How does a small protein grip the edge of a β-sheet, where backbone groups need hydrogen-bond partners and aromatic rings lie among charged arginines? That is the problem posed by this OstA family protein from Deinococcus. All structures and binding effects here are computed, not measured.

Target: MTRLRALLPTTLSLSAALALPTALADSVNCAGNLNSRTVRGDLQVRPGATCTVLNSRIEGDVELGRGARLVLRNSTVTGDVEGKEYAQASILGTLIQGDLSLERGQGGQLRNNRVRGDVEFEDNRGRMAFAANAVGGDLECAGNRWTYSFYNNSVSGRQQGQCVNWK

Starting minibinder: DDSDYNKLQIVRADPDDPSRYDTLFLRKNKKTGEVEAKLVEINPVEGEPLIPKDLVERAVELFANLPPEELMEALEKLLDEFD

Backbone model:
């Protein structure tokens, strides 16, 4: 009785718990809706797909493929958000702990966000709206056809290019 | 002081030469509602403004008269006319 108790509850339980599951990063290829989810890996919006992410936590990067559309609202991204040759990015009320980089897209709306890293908008062909965001790093805008911003974005680093702070 | 103002900035670049762009800076005094405007032109071509006077005047009017929750939609409609 005593020997079995010592062997069963202590050693087996600790070994199983201490065998720390080697959790593979569970990247998600998104073409639909994620609501109130935790993704323990990257989120990839496949080329041409639309991904809507609400009230969720992404423990990795978010990447928009060619022609992809992203709606990201009231969420947290622990890594970067990046898009190249994307269609649309709508990012609202979201914490991005890394960088935000949107290049050669067809447009974006970024409102009420906090980006702890840098923000870069480069060569976008549609309108890039940037309103009421907090940027912990630099904000750089280059080669964009239209940008507009309002209601006092807060930028801790430098503002460069088309988005220079005039004062 | 920046805390005394709400700000609006519009940038329009030449689609054929993105190093050429205009920046319209607007600021609105939170207490008086008065709007100030400044236009800065980078690499301009005389007689070919990227942000013409009519756009400036209409953007000022929208910024002066609309609350923030209506402003983005109104600005999108305005900018569509100048695409």

The 83-residue binder initially pairs its first strand with the target's backbone from Arg145 to Asn152. Its second helix covers target Tyr148 and Phe150 and offers acidic side chains to Arg127.

What happens with R12Y in the first strand and L79F in the second helix?

Prediction: Modelled binding is about the same. Tyr12 retains arginine's contact with target Trp146 and adds a hydrogen bond to Arg145. Phe79 loses leucine's contacts with target Arg127 and Tyr148, so gains and losses may cancel.

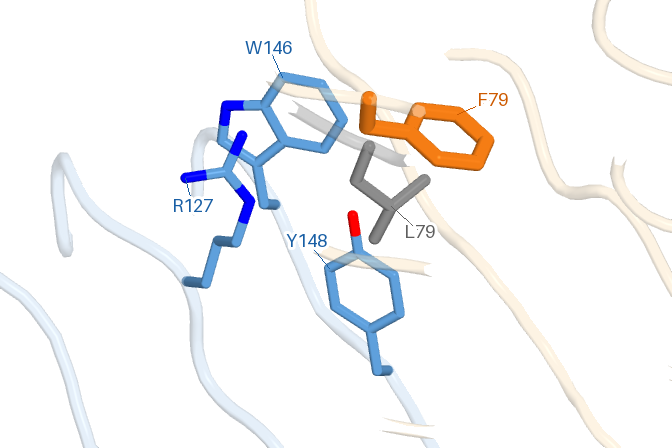
L79F (old side chain gray, new orange) beside target Arg127, Trp146 and Tyr148 (blue). Dashes in these pictures mark polar contacts in a single prediction; the description keeps to bonds found in a majority of the models.

How do Y5K in the first strand and F82W in the second helix fare?

Prediction: Expected affinity hardly changes. Tyr5's backbone hydrogen bond to target Asn152 disappears, while binder Asp4 gains one to Asn165. Neither ring at position 82 makes much contact.

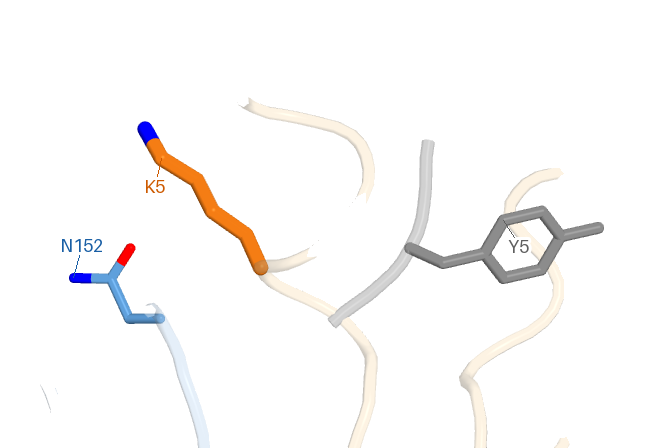
Y5K near target Asn152, with the old binder laid onto the new pose.

What about Y21S in the second strand, with F82E?

Prediction: These swaps are predicted to weaken binding. Serine gives up tyrosine's packing against target Gln162, the likelier cause because position 82 only grazes the target to begin with.

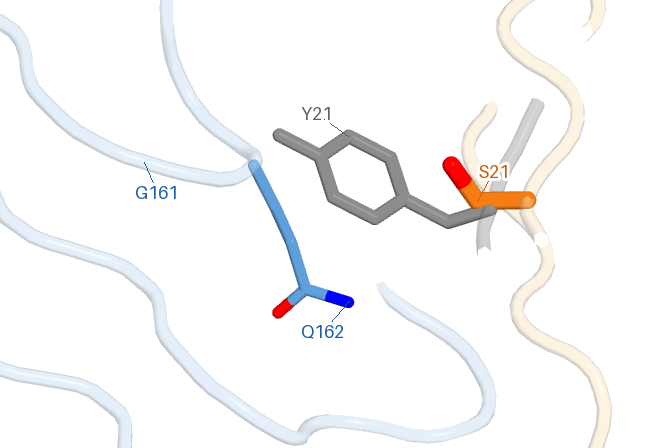
Y21S beside target Gly161 and Gln162.

How does a candidate with first-strand A13W, Y21K and the loop swap L66W compare?

Prediction: It comes out far behind. Trp13 keeps its backbone pairing but leans on target Thr147 and Gln162 instead of Arg145. Binder positions 9, 11 and 21 all lose contacts with Gln162, suggesting that both the added bulk and the missing tyrosine hurt. Trp66 makes no lasting contact.

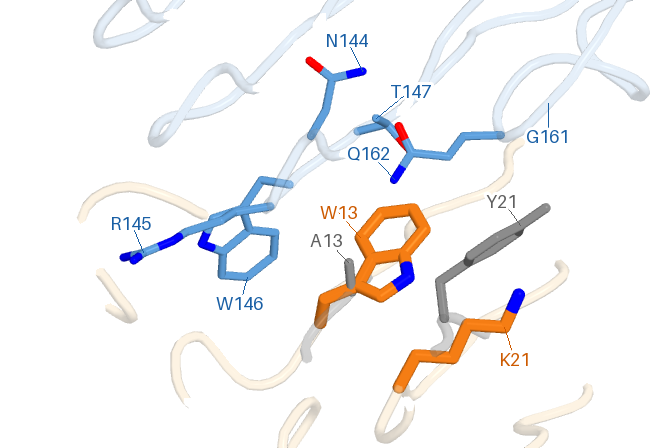
A13W and Y21K around target Arg145, Thr147 and Gln162.

What do P52T in a loop and M72I in the second helix do?

Prediction: The modelled interaction holds steady. Isoleucine loses methionine's reach to target Gln109 but still meets Arg111, Tyr148 and Phe150. Position 52 stays off the interface.

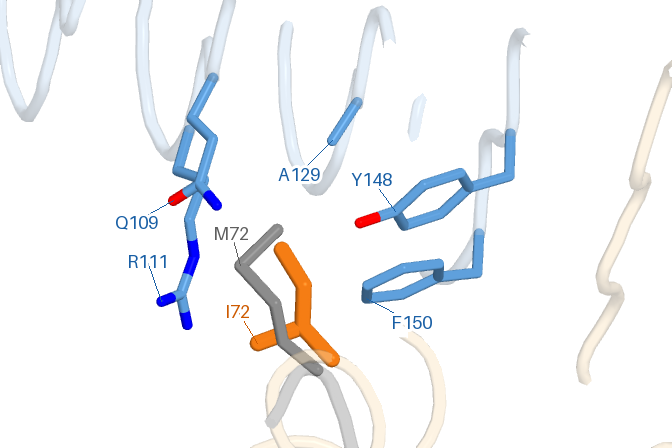
M72I among target Gln109, Arg111, Tyr148 and Phe150.

And M72E, with V11I in the first strand?

Prediction: Computed affinity is similar. Glu72 retains only target Phe150 from methionine's contacts. Ile11 keeps valine's contact with target Gln162 and adds packing against Thr147, which may compensate.

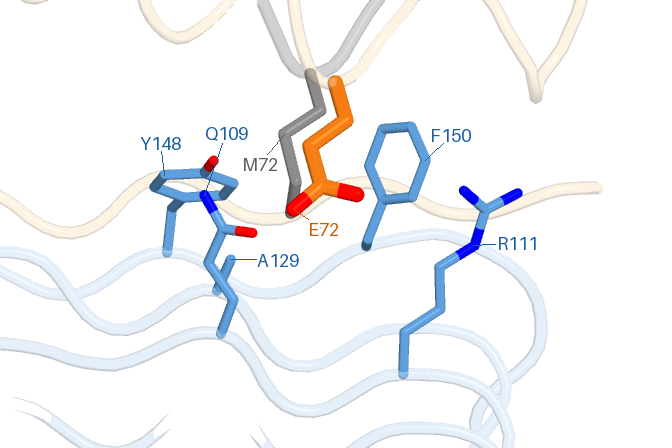
M72E among target Arg111, Tyr148 and Phe150.

What follows from combining Y5N, V11Q and M72V?

Prediction: The modelled interaction gets much weaker. Gln11 adds a hydrogen bond to target Gln162, but Val72 misses Gln109 and Tyr148. Binder positions 5 and 7 lose backbone bonds to target Asn152 and Tyr151, respectively. The strand may be fraying, though no single swap can be blamed.

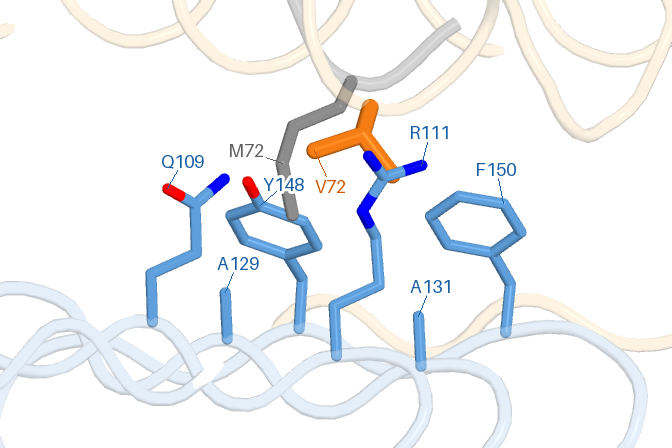
M72V among target Gln109, Arg111, Tyr148 and Phe150.

How does V11A fare alongside F63L in the first helix?

Prediction: The pair is predicted to diminish binding. Ala11 preserves valine's contacts with target Thr147 and Gln162, while Leu63 only brushes Tyr151, where phenylalanine rests. Both smaller side chains plausibly bury less surface.

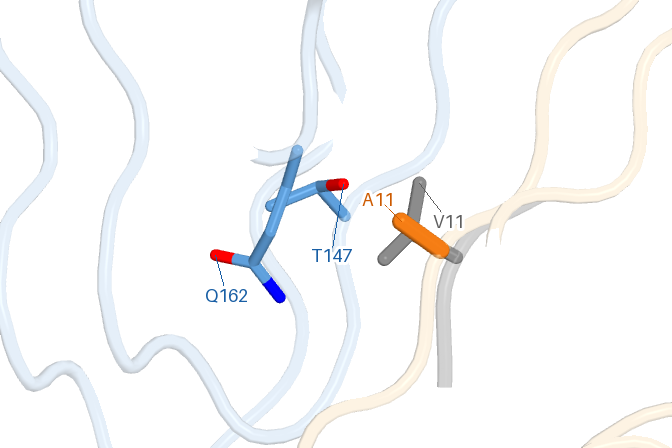
V11A beside target Thr147 and Gln162.

What if the starting sequence, still the best design so far, receives D54E and L55E in the first helix?

Prediction: The swaps are predicted to strengthen binding, and both carry forward. Leu55's contact with target Trp146 goes, and neither glutamate steadily touches the target. Yet the first strand slides by a residue: binder Lys7 pairs with Asn152 instead of Tyr151, and binder Gln9 with Phe150 instead of Ser149. This register may fit better, but the contacts do not explain why it arises.

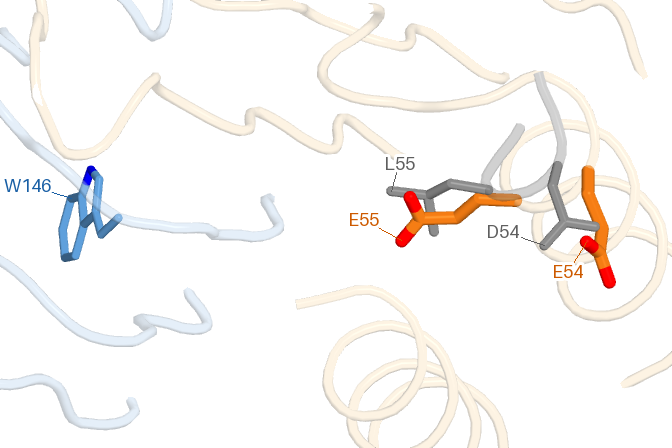
L55E and D54E, shown with target Trp146.

What do L8S and Q9G do in the middle of that strand?

Prediction: Modelled affinity is higher, making this the best design so far. Ser8 keeps leucine's contact with target Tyr151 and adds a hydrogen bond to the Phe150 backbone. Gly9 stays paired with Phe150 but gives up glutamine's bond to target Val164. Binder Phe25 now settles against both of those residues, perhaps using the space glycine leaves.

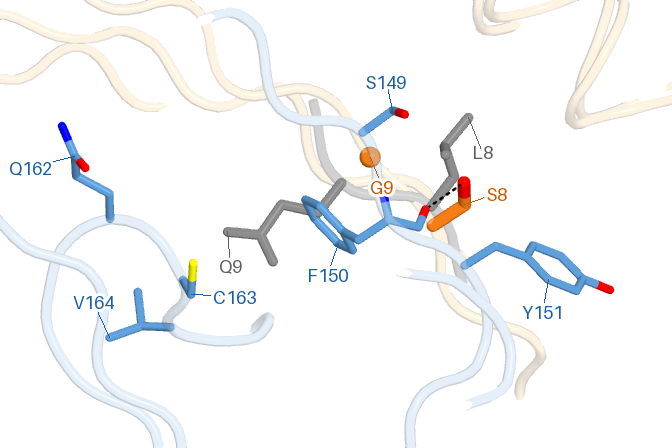
Q9G and L8S beside target Phe150, Tyr151 and Val164.

What happens when G9Q restores the glutamine, together with K7H nearby?

Prediction: The candidate comes out level and is set aside. Gln9 regains its bond to target Val164 and lies against Tyr148 and Phe150, while binder Phe25 loses Phe150, possibly an even trade. His7 keeps the strand pairing with target Asn152 but drops an additional bond to it.

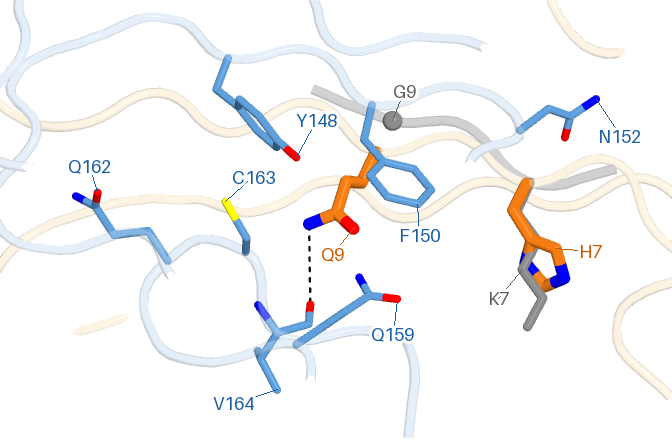
G9Q and K7H beside target Tyr148, Phe150, Asn152 and Val164.

What about P18D in a loop, L26N in the second strand and L79T?

Prediction: Computed affinity is far lower, and no reliable bound arrangement emerges, so the new contacts are unknown. Before the swaps, Pro18 rests on target Gly143 and Arg145, Leu79 touches Arg127 and Thr147, and Leu26 skims Trp166. Making these three binder residues polar may disturb both interface and fold.

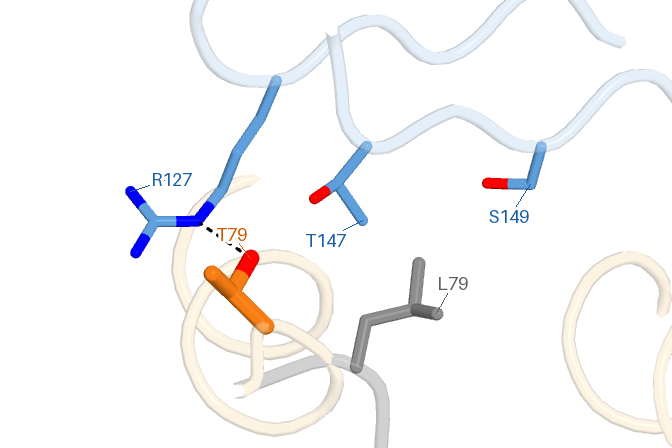
L79T with target Arg127, Thr147 and Ser149.

How do G9A, R12Y and second-strand F25W perform together?

Prediction: The modelled interaction gets much weaker. Ala9 presses on target Phe150, which Trp25, unlike phenylalanine, does not contact. Tyr12 exchanges arginine's hydrogen bond to target Thr147 for packing, and binder Ala13 comes unpaired from Trp146. Crowding is a plausible cause, though the swaps cannot be separated.

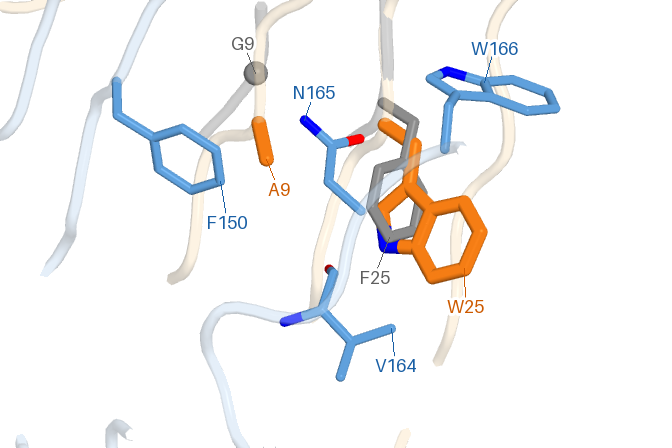
F25W and G9A beside target Phe150, Val164, Asn165 and Trp166.

What is the effect of E36K in the third strand and P68A in the second helix?

Prediction: Expected binding is essentially unchanged. Lysine lies against target Trp166 as glutamate does, suggesting that the carbon chain matters more than the charge. Ala68 trades proline's packing against target Tyr151 for a backbone hydrogen bond.

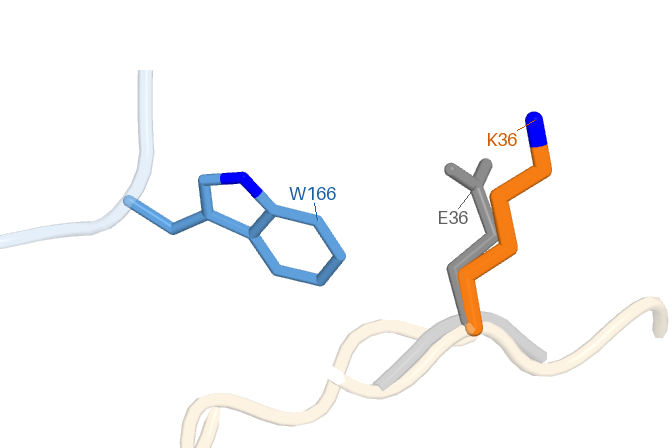
E36K beside target Trp166.

How does a candidate fare with K7Q, the loop swap K31A and second-helix E73D?

Prediction: It comes out ahead, and all three swaps are kept. Gln7 preserves lysine's backbone bonds to target Asn152 and adds a hydrogen bond to the Trp166 backbone. Asp73 forms a salt bridge with target Arg111, whereas glutamate has no steady partner. Either addition could contribute, while position 31 remains off the interface.

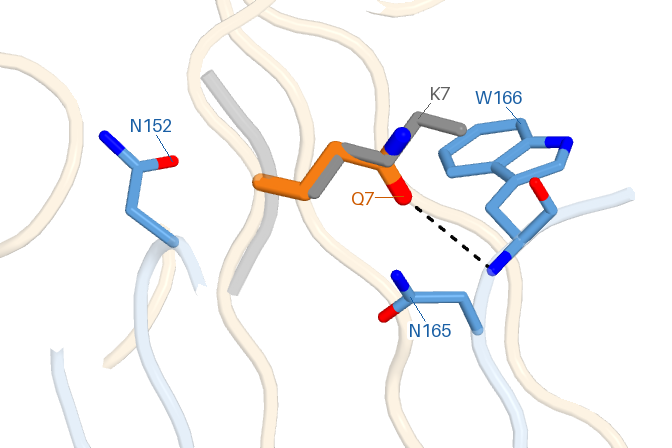
K7Q beside target Asn152, Asn165 and Trp166.

What results from A13L with R27V in the second strand?

Prediction: The pair is predicted to weaken binding sharply. Leu13 touches target Gly143, Asn144 and Arg145 but loses alanine's backbone pairing with Trp146, and Val27 lacks arginine's contact with Trp166. The binder shifts, and its Asn6 and Gln7 lose bonds to target Asn152. Leucine may be too bulky for this end of the strand.

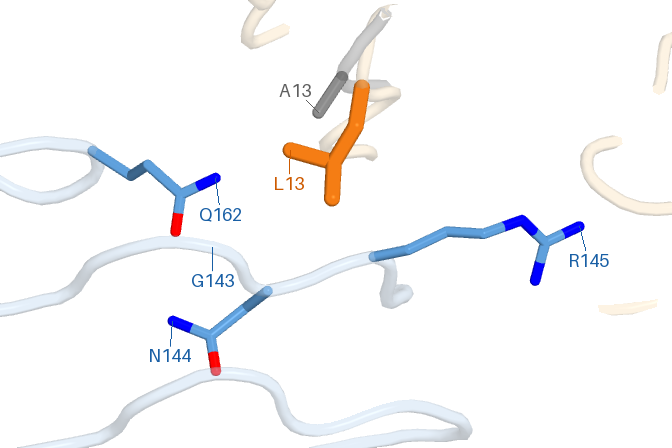
A13L near target Gly143, Asn144 and Arg145, with the old binder laid onto the new pose.

The best design overall carries K7Q, L8S, Q9G, K31A, D54E, L55E and E73D. Its predicted affinity is far higher than the starting design's, and its interface is modelled with confidence.

Final sequence: DDSDYNQSGIVRADPDDPSRYDTLFLRKNKATGEVEAKLVEINPVEGEPLIPKEEVERAVELFANLPPEELMDALEKLLDEFD

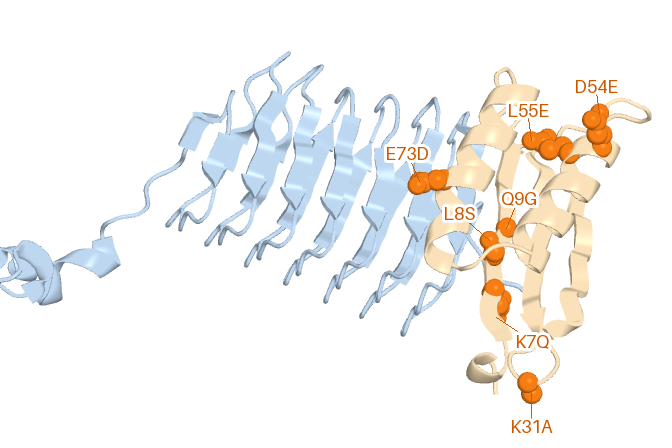
The final complex, with the target pale blue, the binder pale orange and side chains that differ from the start as orange spheres.

The predictions favor a binder strand whose positions 7, 9, 11 and 13 pair with target Asn152, Phe150, Tyr148 and Trp146. Along it, they favor glutamine at 7, serine at 8, glycine or glutamine at 9, a branched hydrophobic residue at 11 and alanine at 13. Binder Pro18 and the aromatic Tyr21 and Phe25 cover the neighboring target loops, while long side chains at 27, 36 and 38 meet Trp166. The second helix supplies hydrophobic residues at 71, 72 and 79, with acids at 73 for target Arg111 and at 76, 80 and 83 for Arg127.

Although the evidence comes from combined swaps, the predictions argue against bulk at 13, enlarging 9 and 25 together, removing the ring at 21, or making 18, 26 and 79 polar at once.